Client: What is the target, and where is the site?

Consultant: It is a chitin-binding type-1 domain-containing protein from Pezizomycotina fungi, possibly just one domain of it. The site is mostly loops, with short stretches of strand and helix.

Client: The target sequence is: MSTIPEIDVCGVNSNGNSCPGAGSGGYYYRCCSSAGHCGPKNAEQGNEMYCGAGCQPGYGLCDPDRPVPADPTTPPRISTDSTCGPIVNKRCPTGQCCSGSNFCGTGVDFCGAENWCQVNYGTCHK

The starting binder, a nanobody numbered sequentially along its chain, is: QVQLVESGGGLVQVGGSLRLSCVVSGSDFSLGSVGWYRQAPGKRREMVADINSLGSALYAGSVKGRFTISRDNAKKTSYLQMNNVKPEDTGVYYCRLEFRAFYWGQGTQVTVSS

A model of the two together, with the target as the first chain:
């Protein structure tokens, strides 16, 4: 899929929703974590958080060793709808950061490395 | 602009109870999931509880049976009821709203003393 999934709740306690996969080879949003959310949502998150221990089989994949796909080779366009990252191949306007959830914004919630700010799709804090 | 403000942290004795609150503004709270996370000194931030937009709750094994997460969509507030607290529950507690982005509060300190 080339859009950001609208539904990321999943698993035994979330009405049985399954993770759809998004981006290259369906890599992103493919695993249902123990917390009942689909991921990894971006390359900065890594696989263990969603696909490792506590992953919910039957509601997505649980393949923590799958390598992160390369970013698209086409340069990202500047976002006009506040979405960003490799799934949609958009970067944020100057002064904004691409959050771990693939949206543009400012402040520590969008720009902090501990919040999985995406360095190739906006300006992250050091 | 989305803002999350945690409150209710403080000093609590072992075996005691404490209720944390997370008030959310600037978002469609009812469509999002709310998680509570904690971070002890020198440790990674870990999930404690999550309540999704359908009202279903999930808990980390270390708190199951002791903590209860709830939400009040009219007040745009999530609560974490902490009962029978233990020293290992000490840490900074953060709420997180997930609706098209991750939004974190600044955290509230919980300290469990004997």
């Amino acid at each position: 899929m080339s859009t950001i999934p609208e539904i990321d709740v999943c698993g035994v306690n979330s009405n049985g929703n399954s993770c759809p996969g998004a981006g290259s080879g369906g890599y992103y949003y493919r695993c249902c974590s123990s917390a009942g959310h689909c991921g990894p949502k971006n390359a900065e998150q890594g696989n263990e958080m969603y696909c490792g221990a506590g992953c919910q089989p039957g509601y997505g994949l649980c393949d923590p060793d799958r390598p992160v796909p390369a970013d698209p080779t086409t340069p990202p366009r500047i976002s006009t709808d506040s979405t960003c990252g490799p799934i949609v191949n958009k970067r944020c306007p100057t002064g904004q950061c691409c959050s771990g959830s693939n949206f543009c914004g400012t402040g520590v919630d969008f720009c902090g490395a501990e919040n999985w700010c995406q360095v190739n799709y906006g300006t992250c804090h050091k | 602009q989305v803002q999350l403000v945690e409150s209710g942290g403080g000093l609590v004795q072992v075996g005691g109870s404490l209720r944390l609150s997370c008030v959310v503004s600037g978002s469609d709270f009812s469509l999002g999931s709310v998680g509570w996370y904690r971070q002890a000194p020198g440790k990674r931030r870990e999930m404690v509880a999550d309540i999704n937009s359908l009202g279903s709750a999930l808990y980390a094994g270390s708190v199951k049976g002791r903590f209860t997460i709830s939400r009040d969509n009219a007040k745009k507030t999530s609560y974490l009821q902490m009962n029978n607290v233990k020293p290992e529950d000490t840490g900074v507690y953060y709420c997180r709203l997930e609706f098209r982005a991750f939004y974190w509060g600044q955290g509230t300190q919980v300290t469990v003393s004997s």

Consultant: All structures and outcomes here are computed, so they are plausible but untested by measurement. Each variant is compared with the baseline, the best design up to that point.

Client: Take F102A. The binder's Phe102, in CDR3, rests against target Lys41, Gly100 and Trp116. Is that a predicted gain, loss or neutral for binding?

Consultant: A large predicted loss, with no reliable docking. Alanine probably cannot fill the space the ring occupies.

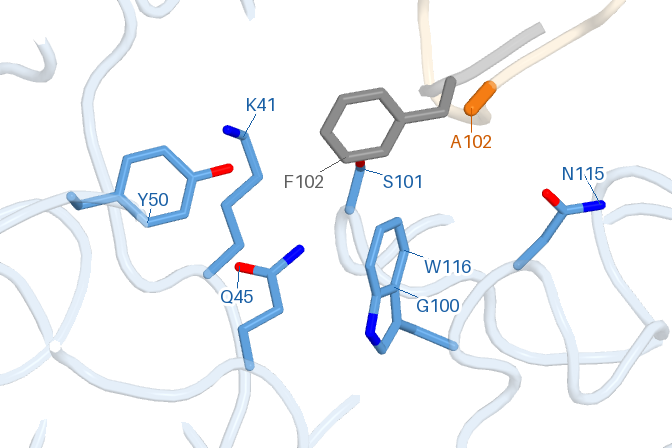
F102A near target Lys41, Gly100 and Trp116, with the old side chain gray, the new one orange and target residues blue. Dashes in these pictures mark polar contacts in a single prediction; the text goes by what most predictions agree on, which may be fewer bonds.

Client: In S33T+S56I+R100P, CDR1's Ser33 grazes target Val9 and His37, CDR2's Ser56 grazes target Asn13, and CDR3's Arg100 lies against target Phe103. What affinity change is expected?

Consultant: A large predicted decrease, leaving the placement uncertain. Proline may distort CDR3, but no substitution is isolated.

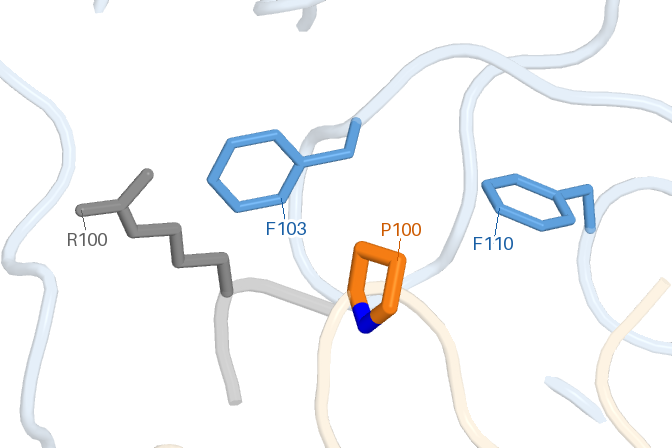
R100P near target Phe103 and Phe110.

Client: S33A+R100K+A101G revisits two of those positions and adds binder Ala101, which touches target Phe110. What would you expect it to do to binding?

Consultant: Probably weaken it greatly; no dependable complex emerges. Lysine keeps the charge, but glycine removes a methyl and may loosen the loop.

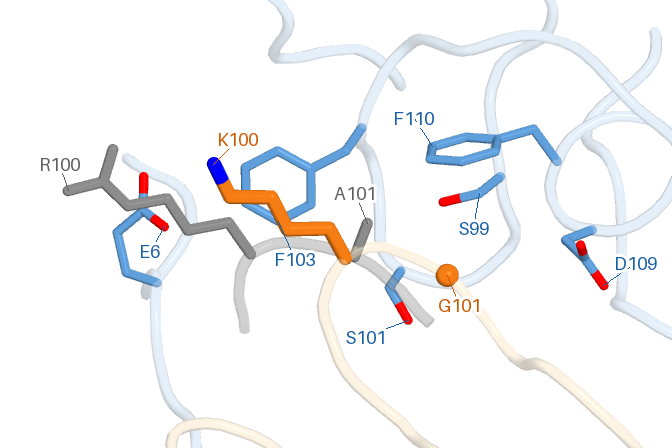
R100K and A101G near target Phe103 and Phe110.

Client: Consider D28T+A57P+E98G. Binder Asp28 has no steady contact, Ala57 brushes target Asn13, and Glu98 forms a salt bridge with target Lys41, near the like-charged Asp8. Gain, loss or neutral?

Consultant: A large predicted loss, without a settled pose. Removing the salt bridge or forcing proline into CDR2 could be responsible.

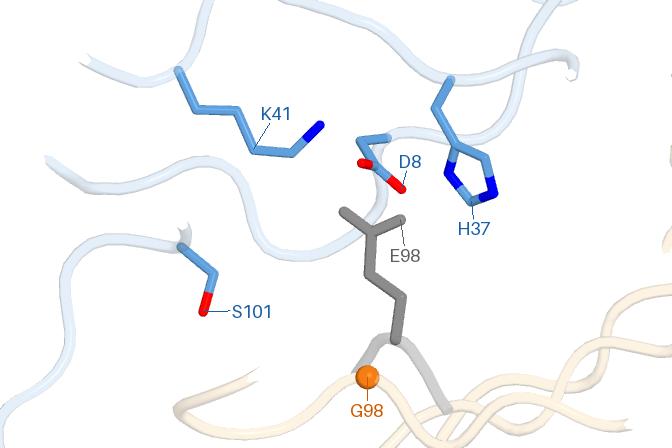
E98G near target Asp8 and Lys41.

Client: In D50N+N52Q+S56V, all in CDR2, Asp50 hydrogen-bonds to target His37, while Asn52 skims target Val9 and Ser14, and Ser56 skims Asn13. How should affinity change?

Consultant: It is predicted to fall steeply, with no trustworthy docking. Even these modest changes in charge and size seem too much together.

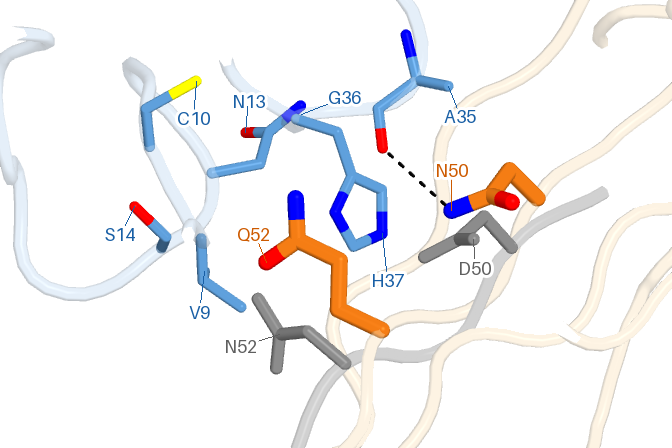
N52Q and D50N near target Val9, Ser14 and His37.

Client: What would D28T alone do? That CDR1 aspartate has no lasting hold on the target.

Consultant: Probably strengthen binding, so it enters the baseline. Threonine makes no steady contact either, and binder Phe102 loses target Lys41, so contacts don't explain the gain. The earlier triple's loss now points toward A57P or E98G.

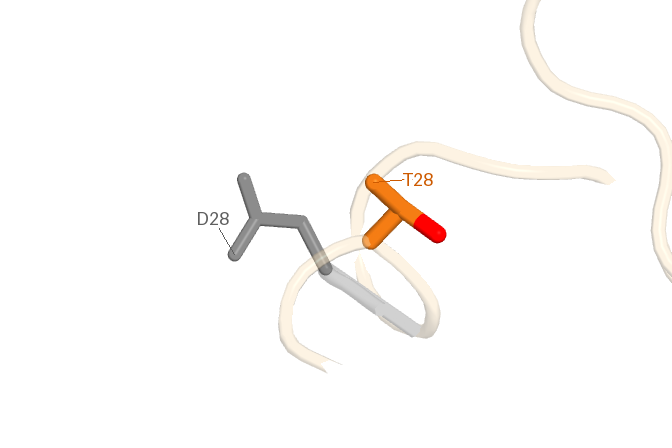
D28T with the old binder overlaid on the new pose and no target residue close enough to draw.

Client: Now N52K+L58I+F99W. In this baseline, binder Asn52 sits against target His37, Leu58 against target Ala35, Met49 and Tyr50, and Phe99 has no steady partner. How would you label it?

Consultant: A large predicted loss, with no convincing pose. A long lysine or a differently branched isoleucine may fit CDR2's contact surface poorly.

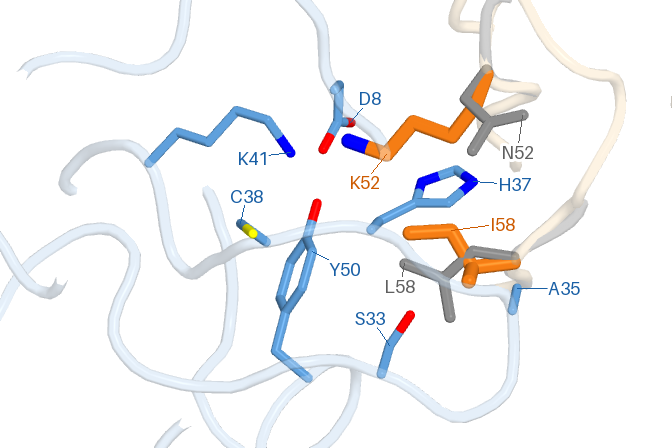
L58I and N52K overlaid on the earlier pose, near target Ala35, His37 and Tyr50.

Client: In A57M+F102L+Y103R, binder Ala57 grazes target Ala35 and Tyr103 touches target Asp109. Phe102 contacts target Gly100, Ser101 and Trp116, and its backbone hydrogen-bonds to Asn115. What is expected for affinity?

Consultant: A large predicted decrease, and docking becomes unreliable. Losing two adjacent aromatic rings may outweigh any attraction between arginine and target Asp109.

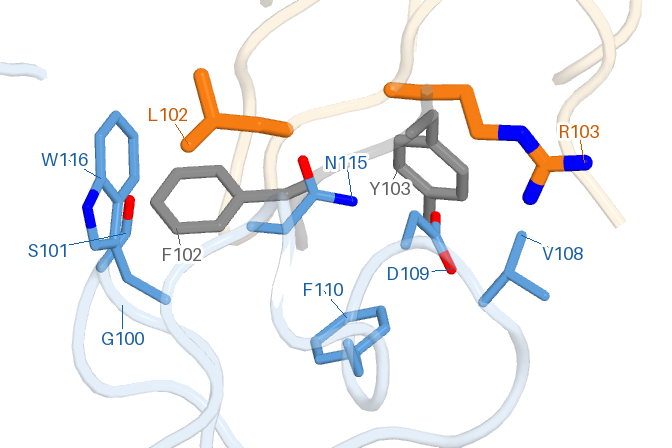
F102L and Y103R near target Asp109, Asn115 and Trp116.

Client: What would N52M do, replacing the binder asparagine that lies against target His37?

Consultant: Probably weaken binding greatly. Methionine meets target Asn13, Ser14 and Gly36 instead, and binder Phe102 gains packing on target Asn115. A compact polar amide seems to suit the His37 region better than a long nonpolar chain.

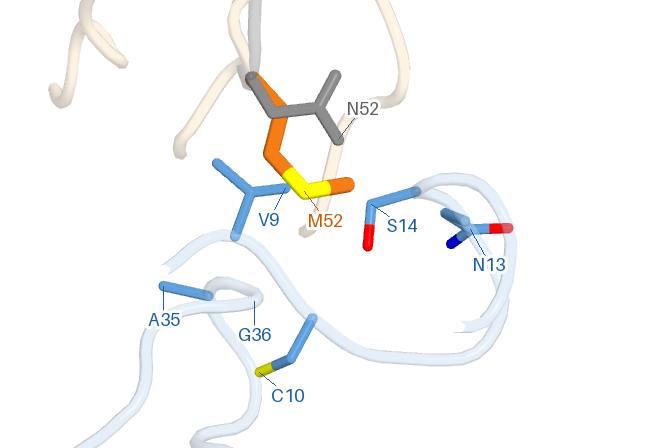
N52M near target Asn13, Ser14 and Gly36, with the old binder overlaid on the new pose.

Client: Take N52S+S56N+R100F. Binder Asn52 touches target His37; Ser56 touches target Ala35 and bonds to His37 through its backbone. Arg100 lies on target Phe103 and Phe110, with backbone bonds to Ser99 and Ser101. Gain, loss or neutral?

Consultant: A predicted loss. The new Ser52 and Asn56 only brush target Val9 and Ser14, respectively. Phe100 keeps both rings and the Ser99 bond, while binder Phe99 takes over bonding to target Ser101. CDR2's loosened grip is the likelier cause.

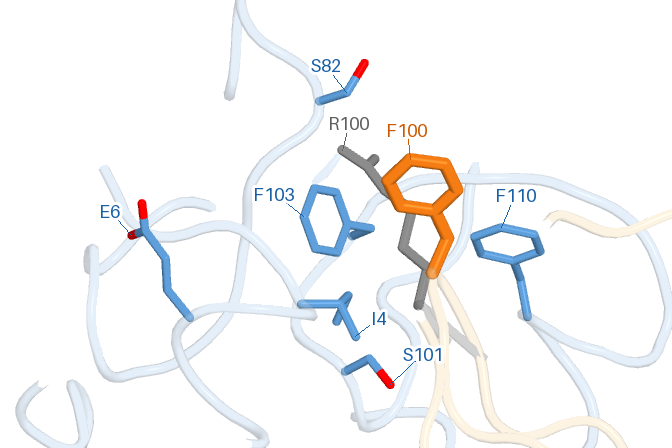
R100F near target Ser101, Phe103 and Phe110.

Client: L58N+F102L+Y103N alters the binder's contacts with target Ala35, Met49 and Tyr50 at position 58, Trp116 and its neighbors at 102, and Asp109 at 103. What affinity change is expected?

Consultant: A large predicted decrease, with no stable placement. Stripping hydrophobic surface from both loops probably costs too much.

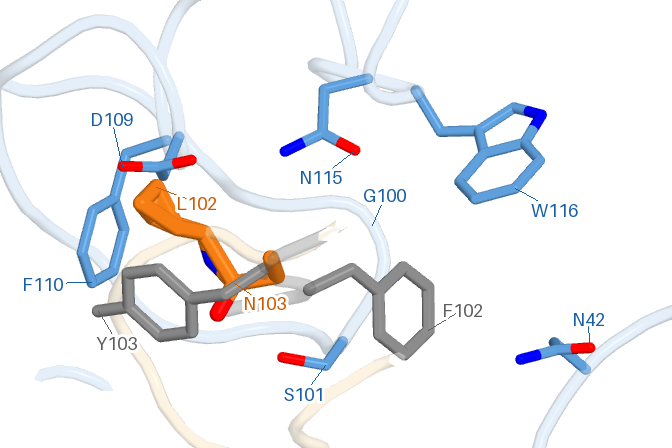
F102L and Y103N overlaid on the earlier pose, near target Asp109 and Trp116.

Client: What would F102R do where the binder's ring meets target Gly100, Ser101 and Trp116, with a backbone bond to Asn115?

Consultant: Probably weaken binding. Only the Trp116 contact survives. Arginine's flat, charged tip can lie against tryptophan, which may explain a milder loss than alanine's.

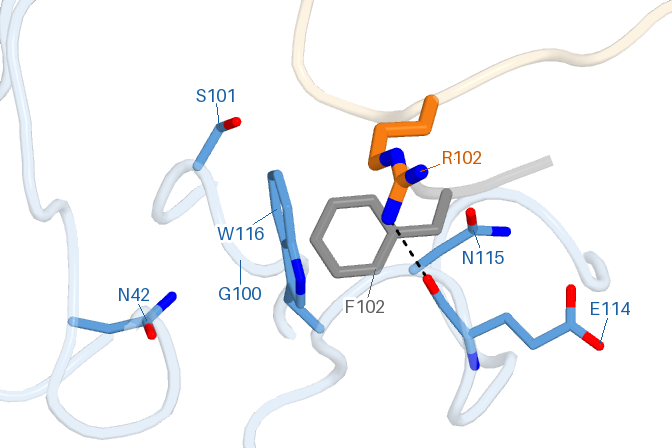
F102R near target Gly100, Asn115 and Trp116.

Client: In D50E+Y59L+E98D, binder Asp50 hydrogen-bonds to target His37, Tyr59 grazes target Met49, and Glu98 now touches target Ser101. How would you label it?

Consultant: A predicted gain, and all three join the baseline. Glu50 keeps His37 and adds hydrogen bonds to target Gln45 and Tyr50 and a salt bridge to Lys41. Asp98 rests against target Lys41, and Leu59 still just grazes Met49. Elsewhere, binder Ala60 meets target Met49, Arg96 pairs with target Glu44, and Phe102 regains Lys41. Glutamate's extra reach is a plausible reason, though no variant isolates it.

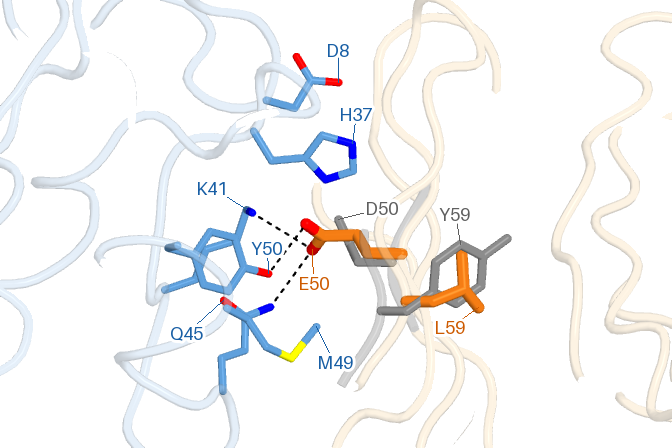
D50E and Y59L near target His37, Lys41, Gln45, Met49 and Tyr50.

Client: In S56Y+L58D+A101P, binder Ser56 hydrogen-bonds with target Ala35 and His37. Leu58 nestles among target Ser33, Ala35, His37, Met49 and Tyr50, and Ala101 touches target Asp109 and Phe110. How should affinity change?

Consultant: It is predicted to drop sharply, with no credible docking. Crowding by tyrosine, burying aspartate's charge and stiffening CDR3 are all possible causes.

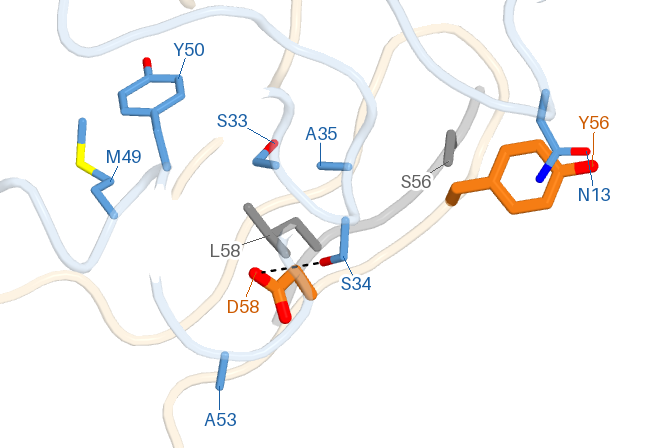
L58D and S56Y near target Ala35, Met49 and Tyr50.

Client: What would F102I do? Binder Phe102 now contacts target Lys41, Asn42, Gly100 and Trp116, and its backbone bonds to Asn115.

Consultant: Probably weaken binding greatly. Only Gly100 and Trp116 remain in contact. Hydrophobicity alone seems insufficient; the position appears to need a broad, flat side chain.

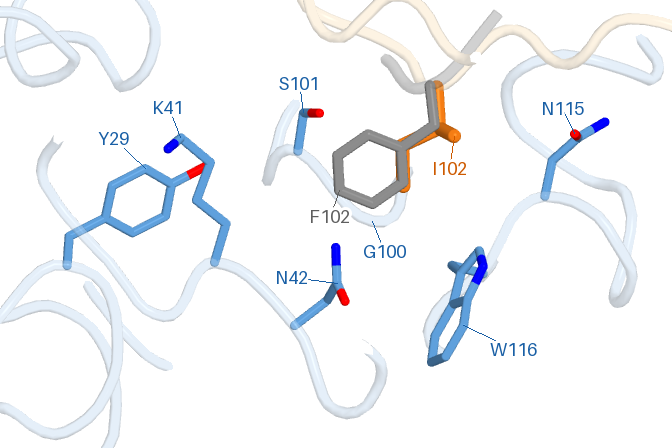
F102I near target Lys41, Gly100, Asn115 and Trp116.

Client: A101L enlarges the binder alanine lying against target Asp109 and Phe110. Gain, loss or neutral?

Consultant: A predicted loss. Leucine holds no steady contact. Binder Arg100 loses target Ser99 and Phe103, and Phe102 loses its Asn115 bond while picking up Ser101. The bulk probably pushes CDR3 out of place.

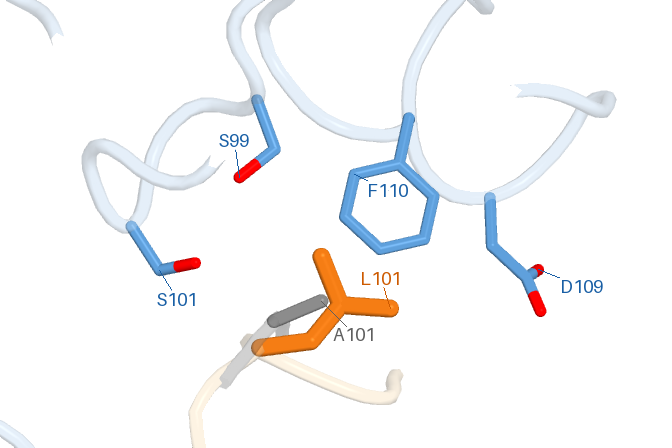
A101L near target Asp109 and Phe110.

Client: F99Y adds a hydroxyl to the CDR3 ring that now rests on target Glu6. What affinity change is expected?

Consultant: A predicted increase, so it becomes the baseline. Tyrosine keeps the packing and adds a hydrogen bond to Glu6, probably because its hydroxyl can donate to the carboxylate.

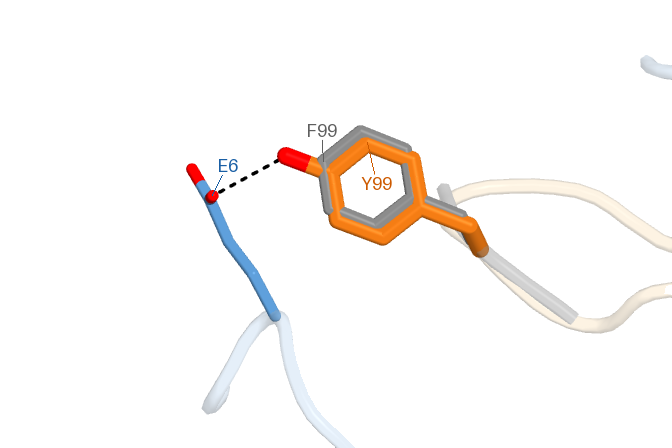
F99Y near target Glu6.

Client: Which design is best overall?

Consultant: The one carrying D28T+D50E+Y59L+E98D+F99Y, predicted to bind far better than the start through a confidently modelled interface. Its sequence is: QVQLVESGGGLVQVGGSLRLSCVVSGSTFSLGSVGWYRQAPGKRREMVAEINSLGSALLAGSVKGRFTISRDNAKKTSYLQMNNVKPEDTGVYYCRLDYRAFYWGQGTQVTVSS

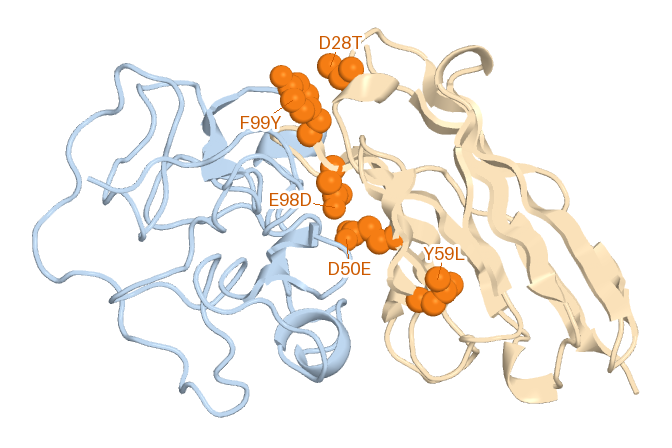
The final complex, with the target pale blue, the binder pale orange and side chains that differ from the start as orange spheres.

Client: What does this target want from a binder?

Consultant: In CDR3, the predictions favor phenylalanine at 102 against target Trp116, small alanine at 101 against target Phe110, and tyrosine at 99 for target Glu6. Binder Arg100 also pairs with Glu6 and covers target Phe103 and Phe110.

In CDR2, they favor asparagine at 52, beside target His37 and bonded to the backbone of Asp8 and Gly36. Glutamate at 50 for target His37 and Lys41, serine at 56, and leucine at 58 against target Met49 and Tyr50 also look useful, though these were only changed in combinations. Binder Arg45 and Arg96 answer the charge of target Glu44, and threonine at 28 is favored for unclear reasons.

The predictions argue against losing the ring at 102, adding bulk at 101 or lengthening the side chain at 52. Prolines in these loops and polar replacements for Leu58 also look risky, although they appear only alongside other substitutions.